Designing a minibinder against the kinase ThiD

Our target was ThiD, the phosphomethylpyrimidine kinase from Mycobacteriales, an enzyme of thiamine biosynthesis. The site took in a strand, its flanking loops and several nearby helices.

The target sequence: MVAGQIEAVVTDIGVQAAKTGMLASSRIVATVAATWRRLELSVPLVVDPVCASMHGDPLLAPSALDSLRGQLFPLATLLTPNLDEARLLVDIEVVDAESQRAAAKALHALGPQWVLVKGGHLRSSDGSCDLLYDGVSCYQFDAQRLPTGDDHGGGDTLATAIAAALAHGFTVPDAVDFGKRWVTECLRAAYPLGRGHGPVSPLFRLS

The starting binder, 74 residues long: MSDAFERAARRARRIYRRLRDAAKRSGIKVRLVGPEVVDDFDGDDEVYIHRLELEDDDDDYGPLYFIEPVRRRR

Backbone model:
């Protein structure tokens, strides 16, 4: 009703976000990072640090990992490693809540503002959770997905959904909450409608 | 065609040109693919996704995505 409230809502005009996927070489990582700094981009950057196969084997050369840690992570608003990626990036094998927190702290020390350590494959019987850490506080999110097919492209979809929420001006904790609910809905939709084929595409609703 | 589409396209083109120019020193090719429209929320909130594909001379590959809101509640 009042003009002051309208102006406050409009202050978010033009908010964007960015996301990286698998950056396969040190030269590509360095170019992205250098360009980010040169253009003085201020939008949220979600780094999905894809560097491990579905079997946990390294996908990237050591030089590309060095570039990720040294050049790209300091620019990240949010880093979204899974447990294999955490092990490759900071040499911590996450097996429980305490080692998950240790991995989050080690990753945060590399420079991202926020770290989401996805815990969907923890072997502990206490259930799994995703741990969000900003250097001060830990936030926990339920990591459970559908009983079958829970990892079929869900990580890329999650990072994209989080970036989309950040583009709409969500805080990081709220964007993570949104992204996790979104991935759950995509998985449920794929089961009833796409049952004649395999897992959910990370871009299921992008085409 | 909406004004939001055209603004997003112009912004993506500026980022593409600047990234392409910066990457040229390193022998990296950059292509702009998009925009694609995604209905990410309750069907009324869309995002535009622009993909910048980077490829080095060893055929290694990496995507960088820029995501812009299409706000219909304002």
């Amino acid at each position: 009703m009042v003009a002051g409230q309208i102006e406050a809502v409009v202050t978010d005009i033009g908010v964007q976000a960015a996301k990286t996927g698998m950056l396969a070489s040190s030269r590509i990582v360095a170019t992205v990072a250098a360009t980010w700094r040169r253009l003085e981009l201020s939008v949220p950057l979600v780094v999905d640090p894809v560097c491990a196969s579905m079997h946990g084997d390294p996908l990237l050369a050591p030089s590309a990992l060095d570039s990720l840690r040294g050049q790209l992570f300091p620019l990240a608003t949010l880093l979204t490693p899974n447990l294999d990626e955490a092990r490759l990036l900071v040499d911590i094998e996450v097996v429980d809540a305490e080692s998950q927190r240790a991995a989050a702290k080690a990753l945060h020390a590399l420079g991202p503002q926020w770290v989401l350590v996805k815990g969907g494959h923890l072997r502990s019987s206490d259930g799994s959770c995703d741990l969000l850490y900003d250097g001060v506080s830990c936030y926990q999110f339920d990591a459970q997905r559908l009983p079958t097919g829970d990892d079929h492209g869900g990580g890329d979809t999650l990072a994209t959904a989080i970036a989309a929420a950040l583009a709409h001006g969500f805080t990081v904790p709220d964007a993570v909450d949104f992204g996790k609910r979104w991935v759950t809905e995509c998985l449920r939709a794929a089961y009833p409608l796409g049952r004649g084929h395999g897992p959910v595409s990370p871009l299921f609703r992008l085409s | 065609m909406s004004d939001a589409f055209e603004r997003a396209a112009r912004r993506a083109r500026r980022i593409y040109r600047r990234l392409r120019d910066a990457a040229k020193r390193s022998g990296i090719k950059v292509r702009l693919v998009g925009p694609e429209v995604v209905d990410d929320f309750d069907g009324d909130d869309e995002v535009y996704i622009h993909r910048l594909e980077l490829e080095d001379d060893d055929d290694d590959y990496g995507p960088l995505y820029f995501i812009e809101p299409v706000r219909r509640r304002r």

Structures and outcomes alike were computed rather than measured, with each effect on binding inferred from how well a predicted complex fitted together. Every variant was built on the best design so far, which I will call the baseline, and compared with it. All substitutions were in the binder.

We began with I28→S/D57→T, both in loops. The binder's I28 had packed against the target's R27, I28 and T31, while D57 made a salt bridge with that same arginine. The modelled interface deteriorated sharply, leaving no reliable pose. Losing a hydrophobic contact and a charge pair on one target helix may have been too much, though we could not separate the two.

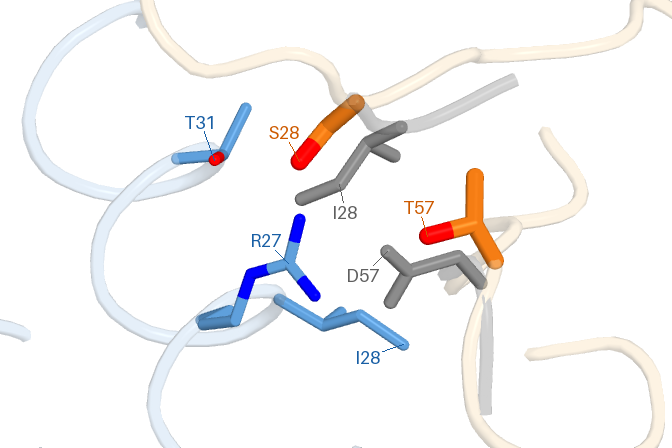
I28→S/D57→T laid onto the baseline pose, with old side chains in gray, new ones in orange and the target's R27, I28 and T31 in blue. In every panel, a dashed line is a polar contact in that particular model; the discussion ignores those that don't recur across predictions.

Next came L19→I/Y61→N. L19, in the binder's first helix, had rested on the target's T35, and loop residue Y61 shared a backbone hydrogen bond with the target's A24. This brought a large deterioration in the modelled interface, and the binder could not be placed with confidence. Isoleucine suits a helix less well than leucine, and asparagine lacks tyrosine's ring, so either could have contributed.

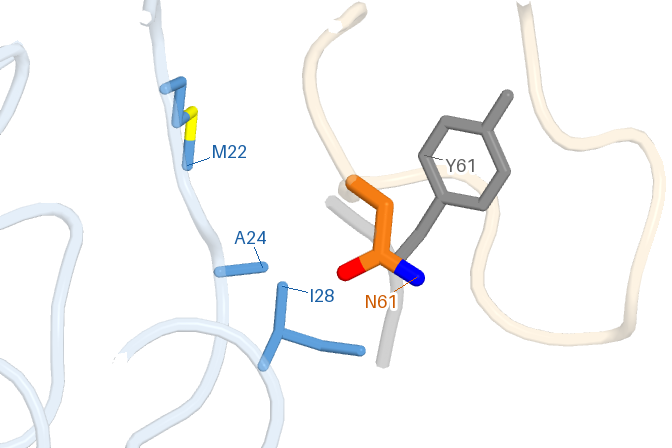
Y61→N with the target's M22, A24 and I28.

S26→H changed a serine in the first helix that made a backbone hydrogen bond with the target's R27. The modelled interface deteriorated, and the pose became uncertain. Histidine keeps the same backbone, so perhaps its ring was too bulky here.

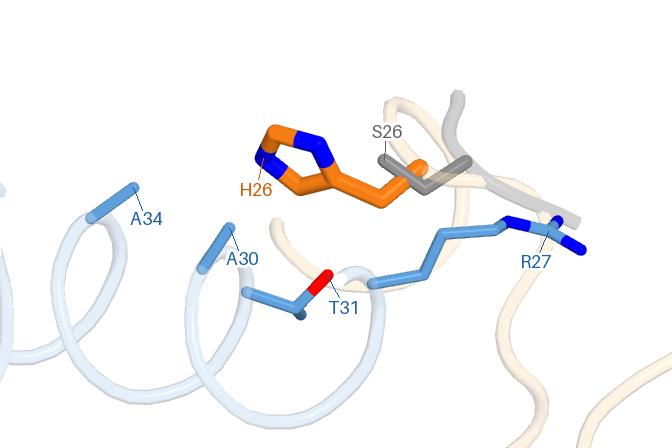
S26→H laid onto the baseline pose, near the target's R27, A30, T31 and A34.

E36→Y/V38→I/D40→F covered the binder's second strand and the following loop. E36 had no consistent partner, V38 grazed the target's R205 and L206, and D40 just reached its W182. The modelled interface deteriorated badly, with no dependable pose. Such faint original contacts did not explain the loss.

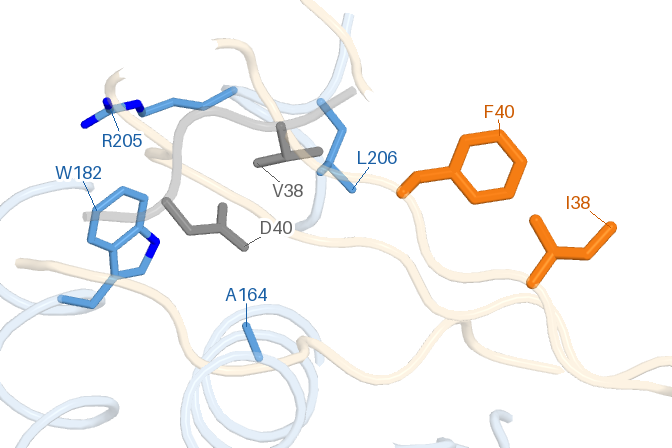
V38→I and D40→F laid onto the baseline pose, with the target's A164, W182, R205 and L206.

In I28→W/R71→H/R74→K, the binder's I28 was again the residue lying against the target's R27, I28 and T31. In the tail, R71 only brushed the target's H168, and R74 had no steady contact. The modelled interface deteriorated greatly and gave no trustworthy pose. Tryptophan may have crowded the target helix, although the tail substitutions were not tested separately.

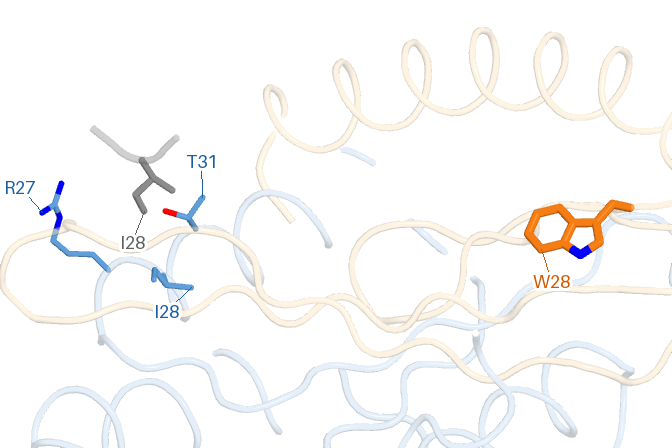
I28→W laid onto the baseline pose, beside the target's R27, I28 and T31.

R18→Q was a single substitution in the first helix, where the arginine had packed on the target's L39 and made a backbone hydrogen bond with its R38. The modelled interface deteriorated steeply, and the binder had no clear placement. In this setting, the long arginine side chain may have supplied packing that glutamine could not.

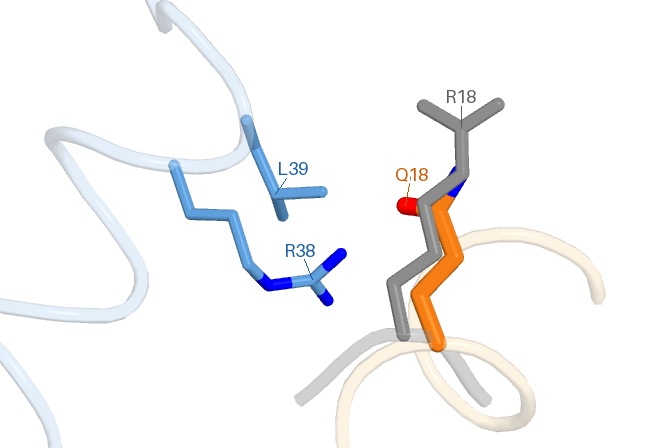
R18→Q laid onto the baseline pose, next to the target's R38 and L39.

Then we had D39→S/I49→V/E68→S. The binder's loop residue D39 had formed a salt bridge with the target's R205. I49, in the third strand, lightly touched the target's T160, and E68, in the fourth, leaned on its Q16. A large deterioration of the modelled interface followed, without a credible pose. The missing salt bridge was one possible cause, but all three side chains had shrunk.

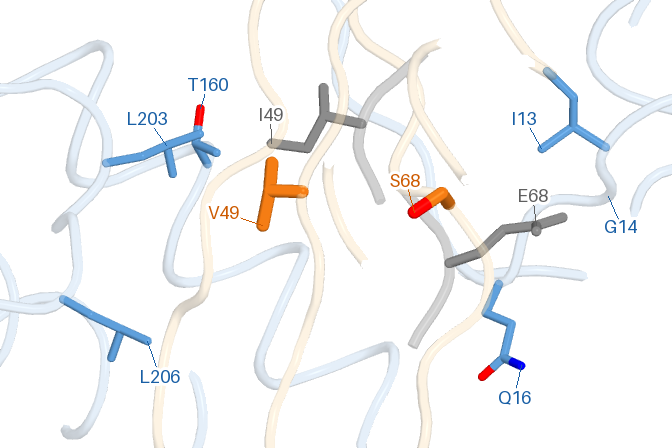
I49→V and E68→S among the target's I13, G14, Q16, T160, L203 and L206.

D60→N/I67→F paired a loop position with one in the fourth strand. D60 had packed on the target's A24 and S25. I67 made a backbone hydrogen bond with the target's A17 and packed on its A163 and A164. The modelled interface improved, and this variant became the baseline. N60 kept the aspartate's contacts. F67 kept those of the isoleucine and added packing on the target's A17, A18, K19 and T160. Small alanines can leave room for a ring, so phenylalanine plausibly filled the space between strand and helix better, though it was never tested without N60.

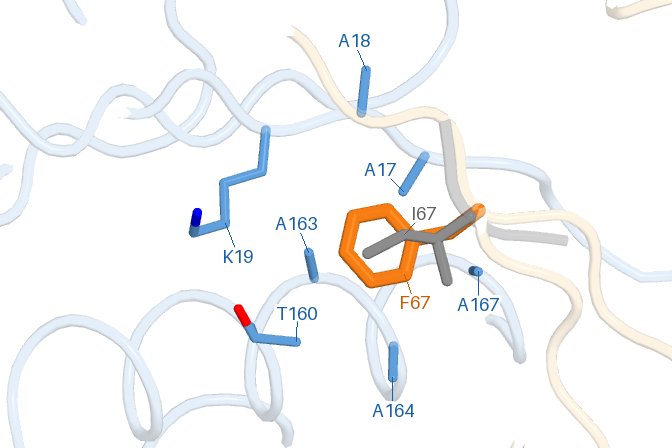
I67→F with the target's A17, A18, K19, T160, A163, A164 and A167.

On that baseline came L54→R/E68→D. The binder's L54, in the third strand, had packed on the target's I28, and E68 now only skimmed its Q16. The modelled interface deteriorated severely, and no pose could be trusted. Putting a charge against a hydrophobic side chain seemed the likelier problem, although aspartate is also a poor strand former.

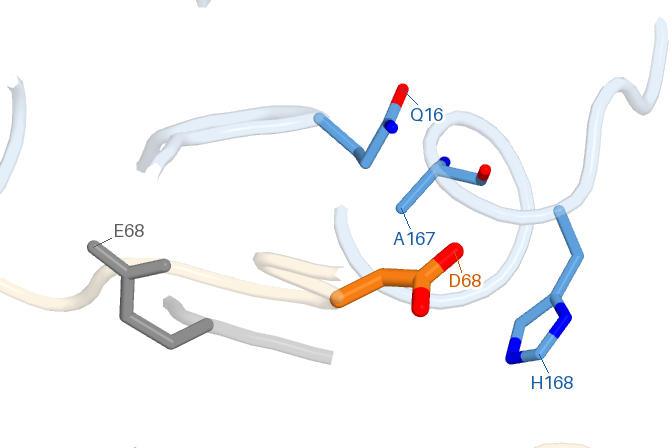
E68→D near the target's Q16, A167 and H168.

Y61→T replaced, by itself, the binder's loop tyrosine whose backbone bonded to the target's A24. The modelled interface deteriorated, and the binder shifted. T61 packed on the target's L23 and I28 and hydrogen bonded to the backbone of A24. The binder's G62 gained a backbone bond to the target's M22, and the salt bridge with the target's R27 passed from D57 to D56, while N60 lost its packing. Apparently the rearranged loop did not make up for what it gave away.

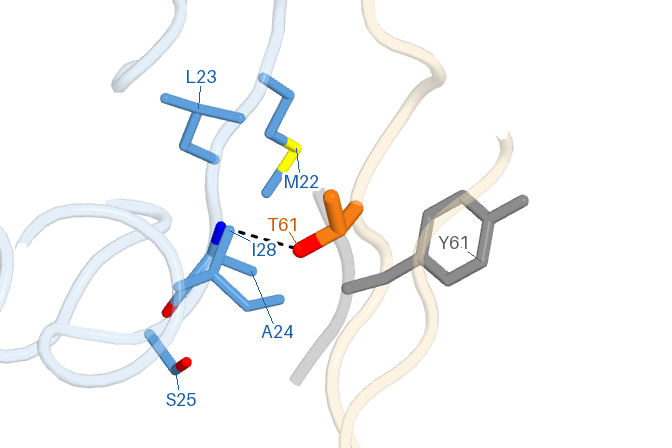
Y61→T with the target's M22, L23, A24, S25 and I28.

F41→I/D56→Q/F66→I touched three separate patches. In the binder's loops, F41 had lain against the target's F178 and W182, and D56 hydrogen bonded to the target's S25 and packed on its I28. F66, in the fourth strand, contacted the target's A18, W36 and L41. Here the modelled interface deteriorated heavily, with no settled pose. Loss of aromatic packing may have mattered, but no single substitution could be blamed.

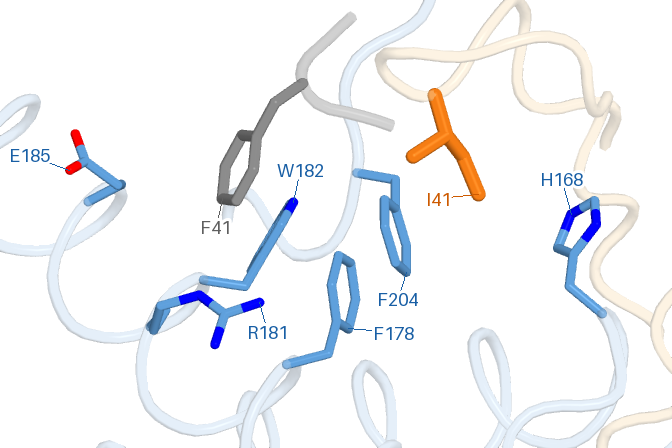
F41→I laid onto the baseline pose, with target residues including F178, W182 and E185.

With A22→P/L54→K, the binder's helical A22 had been in slight contact with the target's T35 and R38, and L54 sat on its I28. The modelled interface deteriorated drastically and yielded no convincing pose. Proline tends to break helices, and lysine, like arginine earlier, put a charge where leucine had packed. Either might have sufficed.

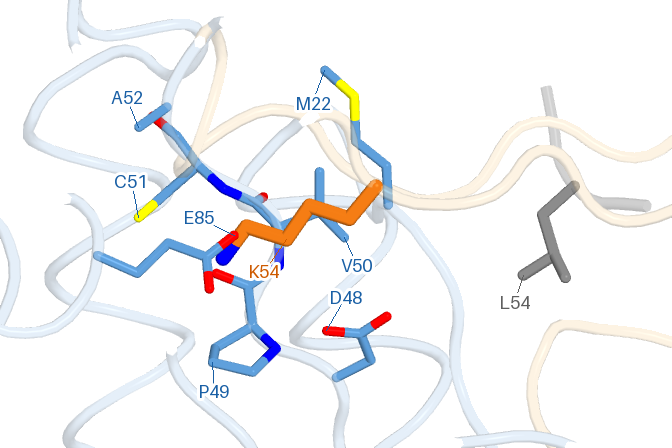
L54→K laid onto the baseline pose, with target residues including M22, V50 and E85.

R11→Y/S26→D/F66→L combined two substitutions in the first helix with one in the fourth strand. R11 had no lasting contact, S26 had its backbone bond with the target's R27, and F66 packed on the target's A18, W36 and L41. The modelled interface improved, and all three were carried forward. Y11 packed on the target's G14 and V15, and L66 exchanged the phenylalanine's partners for V15. D26 retained the backbone bond and added a hydrogen bond to the target's T31, while the binder's L54 gained contact with its V32. Aspartate, smaller than histidine and negative, probably suited the neighbourhood of R27, but the credit belonged to the group.

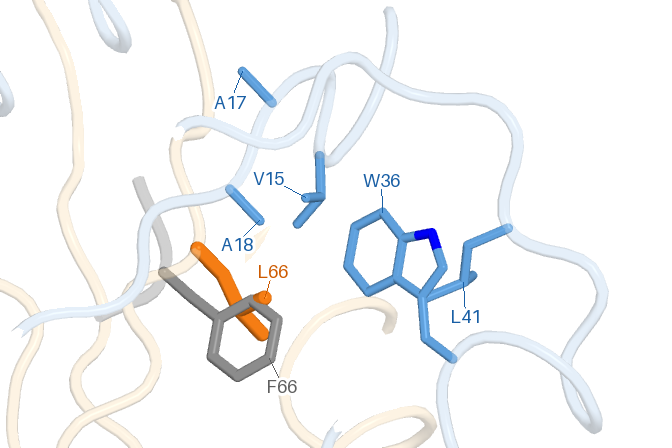
F66→L with the target's V15, A17, A18, W36 and L41.

We moved on to R7→Y/V37→I/V38→I. The binder's helical R7 had made a salt bridge with the target's D12. In the second strand, V37 grazed the target's L203 and L206, and V38 packed on its W182. The modelled interface was essentially unchanged, so the baseline stayed. Neither Y7 nor I37 held a steady contact, while I38 reached both W182 and L203. The extra packing may have offset the lost salt bridge.

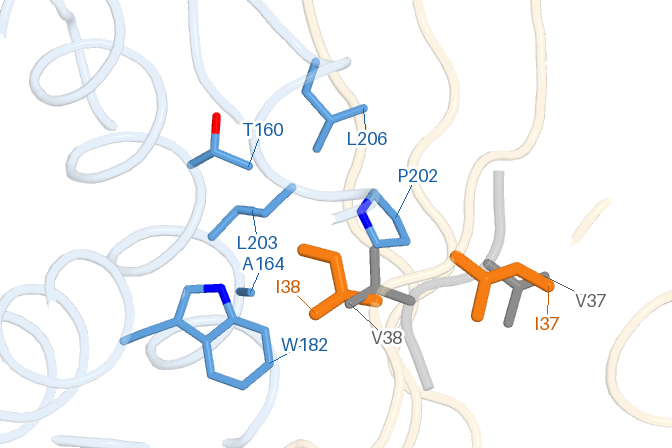
V37→I and V38→I with target residues including W182, L203 and L206.

R18→Q then came up again, now on a baseline where the binder's arginine simply packed on the target's L39. The modelled interface improved, making this the new baseline. Q18 hydrogen bonded to the target's T35 and R38, and the pose shifted. The binder's R7 and A8 gained hydrogen bonds to the backbone of the target's D12 and I13, respectively, and R7 also packed on I13. Meanwhile Y11 left the target's G14 and V15, and L19 left its T35. Notice that the same substitution had been very damaging earlier. The intervening changes presumably let the helix settle where a neutral amide could bond to both threonine and arginine.

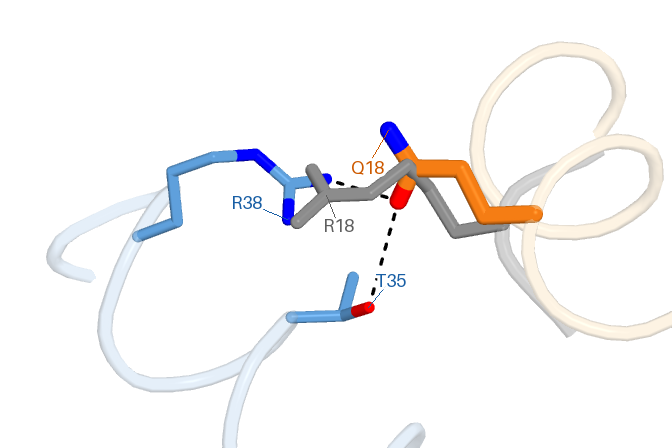
R18→Q with the target's T35 and R38, the earlier binder laid onto the variant's pose.

Y61→T/P63→V/R72→P altered three loop positions in the binder. Y61 now packed on the target's G153 and D156, P63 made a backbone bond with the target's G21 and packed on its L23, and R72 had no regular partner. The modelled interface held about level, and we kept the baseline. The pose moved, with T61 bonding through its backbone to the target's A24, V63 doing likewise with G21 and M22, and P72 remaining free. The first helix gained packing on the target's V15, T35 and L39, but R7 lost contacts with D12 and I13. These exchanges seemed to cancel out.

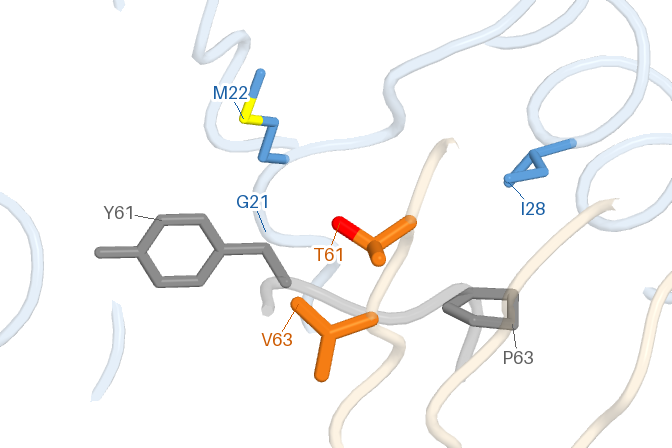
Y61→T and P63→V with the target's G21, M22 and I28, the earlier binder laid onto the variant's pose.

The best design overall therefore carried R11→Y/R18→Q/S26→D/D60→N/F66→L/I67→F. Its modelled interface was greatly improved over the start and was predicted with confidence.

Its sequence: MSDAFERAARYARRIYRQLRDAAKRDGIKVRLVGPEVVDDFDGDDEVYIHRLELEDDDDNYGPLYLFEPVRRRR

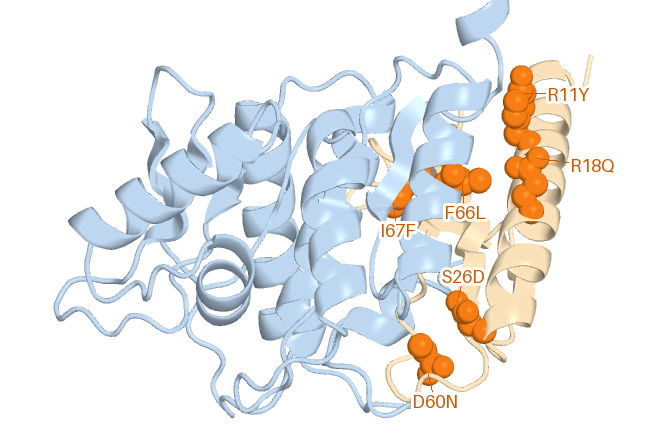
The whole final complex, with the target in pale blue, the binder in pale orange and side chains that differ from the start as orange spheres.

So what did this target want from a binder? The predictions favored backbone pairing along the target's Q16 to M22, supplied by binder positions 62, 63, 65 and 67, with an aromatic ring at 67 reaching the target's T160, A163 and A164. Along the binder's first helix, they favored arginine at 7 for the target's D12, tyrosine at 11 against I13 and L39, and aspartate at 26, which ended up in a salt bridge with R27. Glutamine at 18 was favored only once the other substitutions were present. Hydrophobic binder residues completed the surface: L19 and I28 on the target's I28, L54 on its M22, L66 on its V15, and V38 and F41 on its W182.

The predictions argued against histidine at binder position 26 and against threonine at 61 on its own. Less certainly, since these came with other substitutions, they disfavored a positive charge at 54, serine or tryptophan at 28, proline within the first helix and shorter side chains at 68.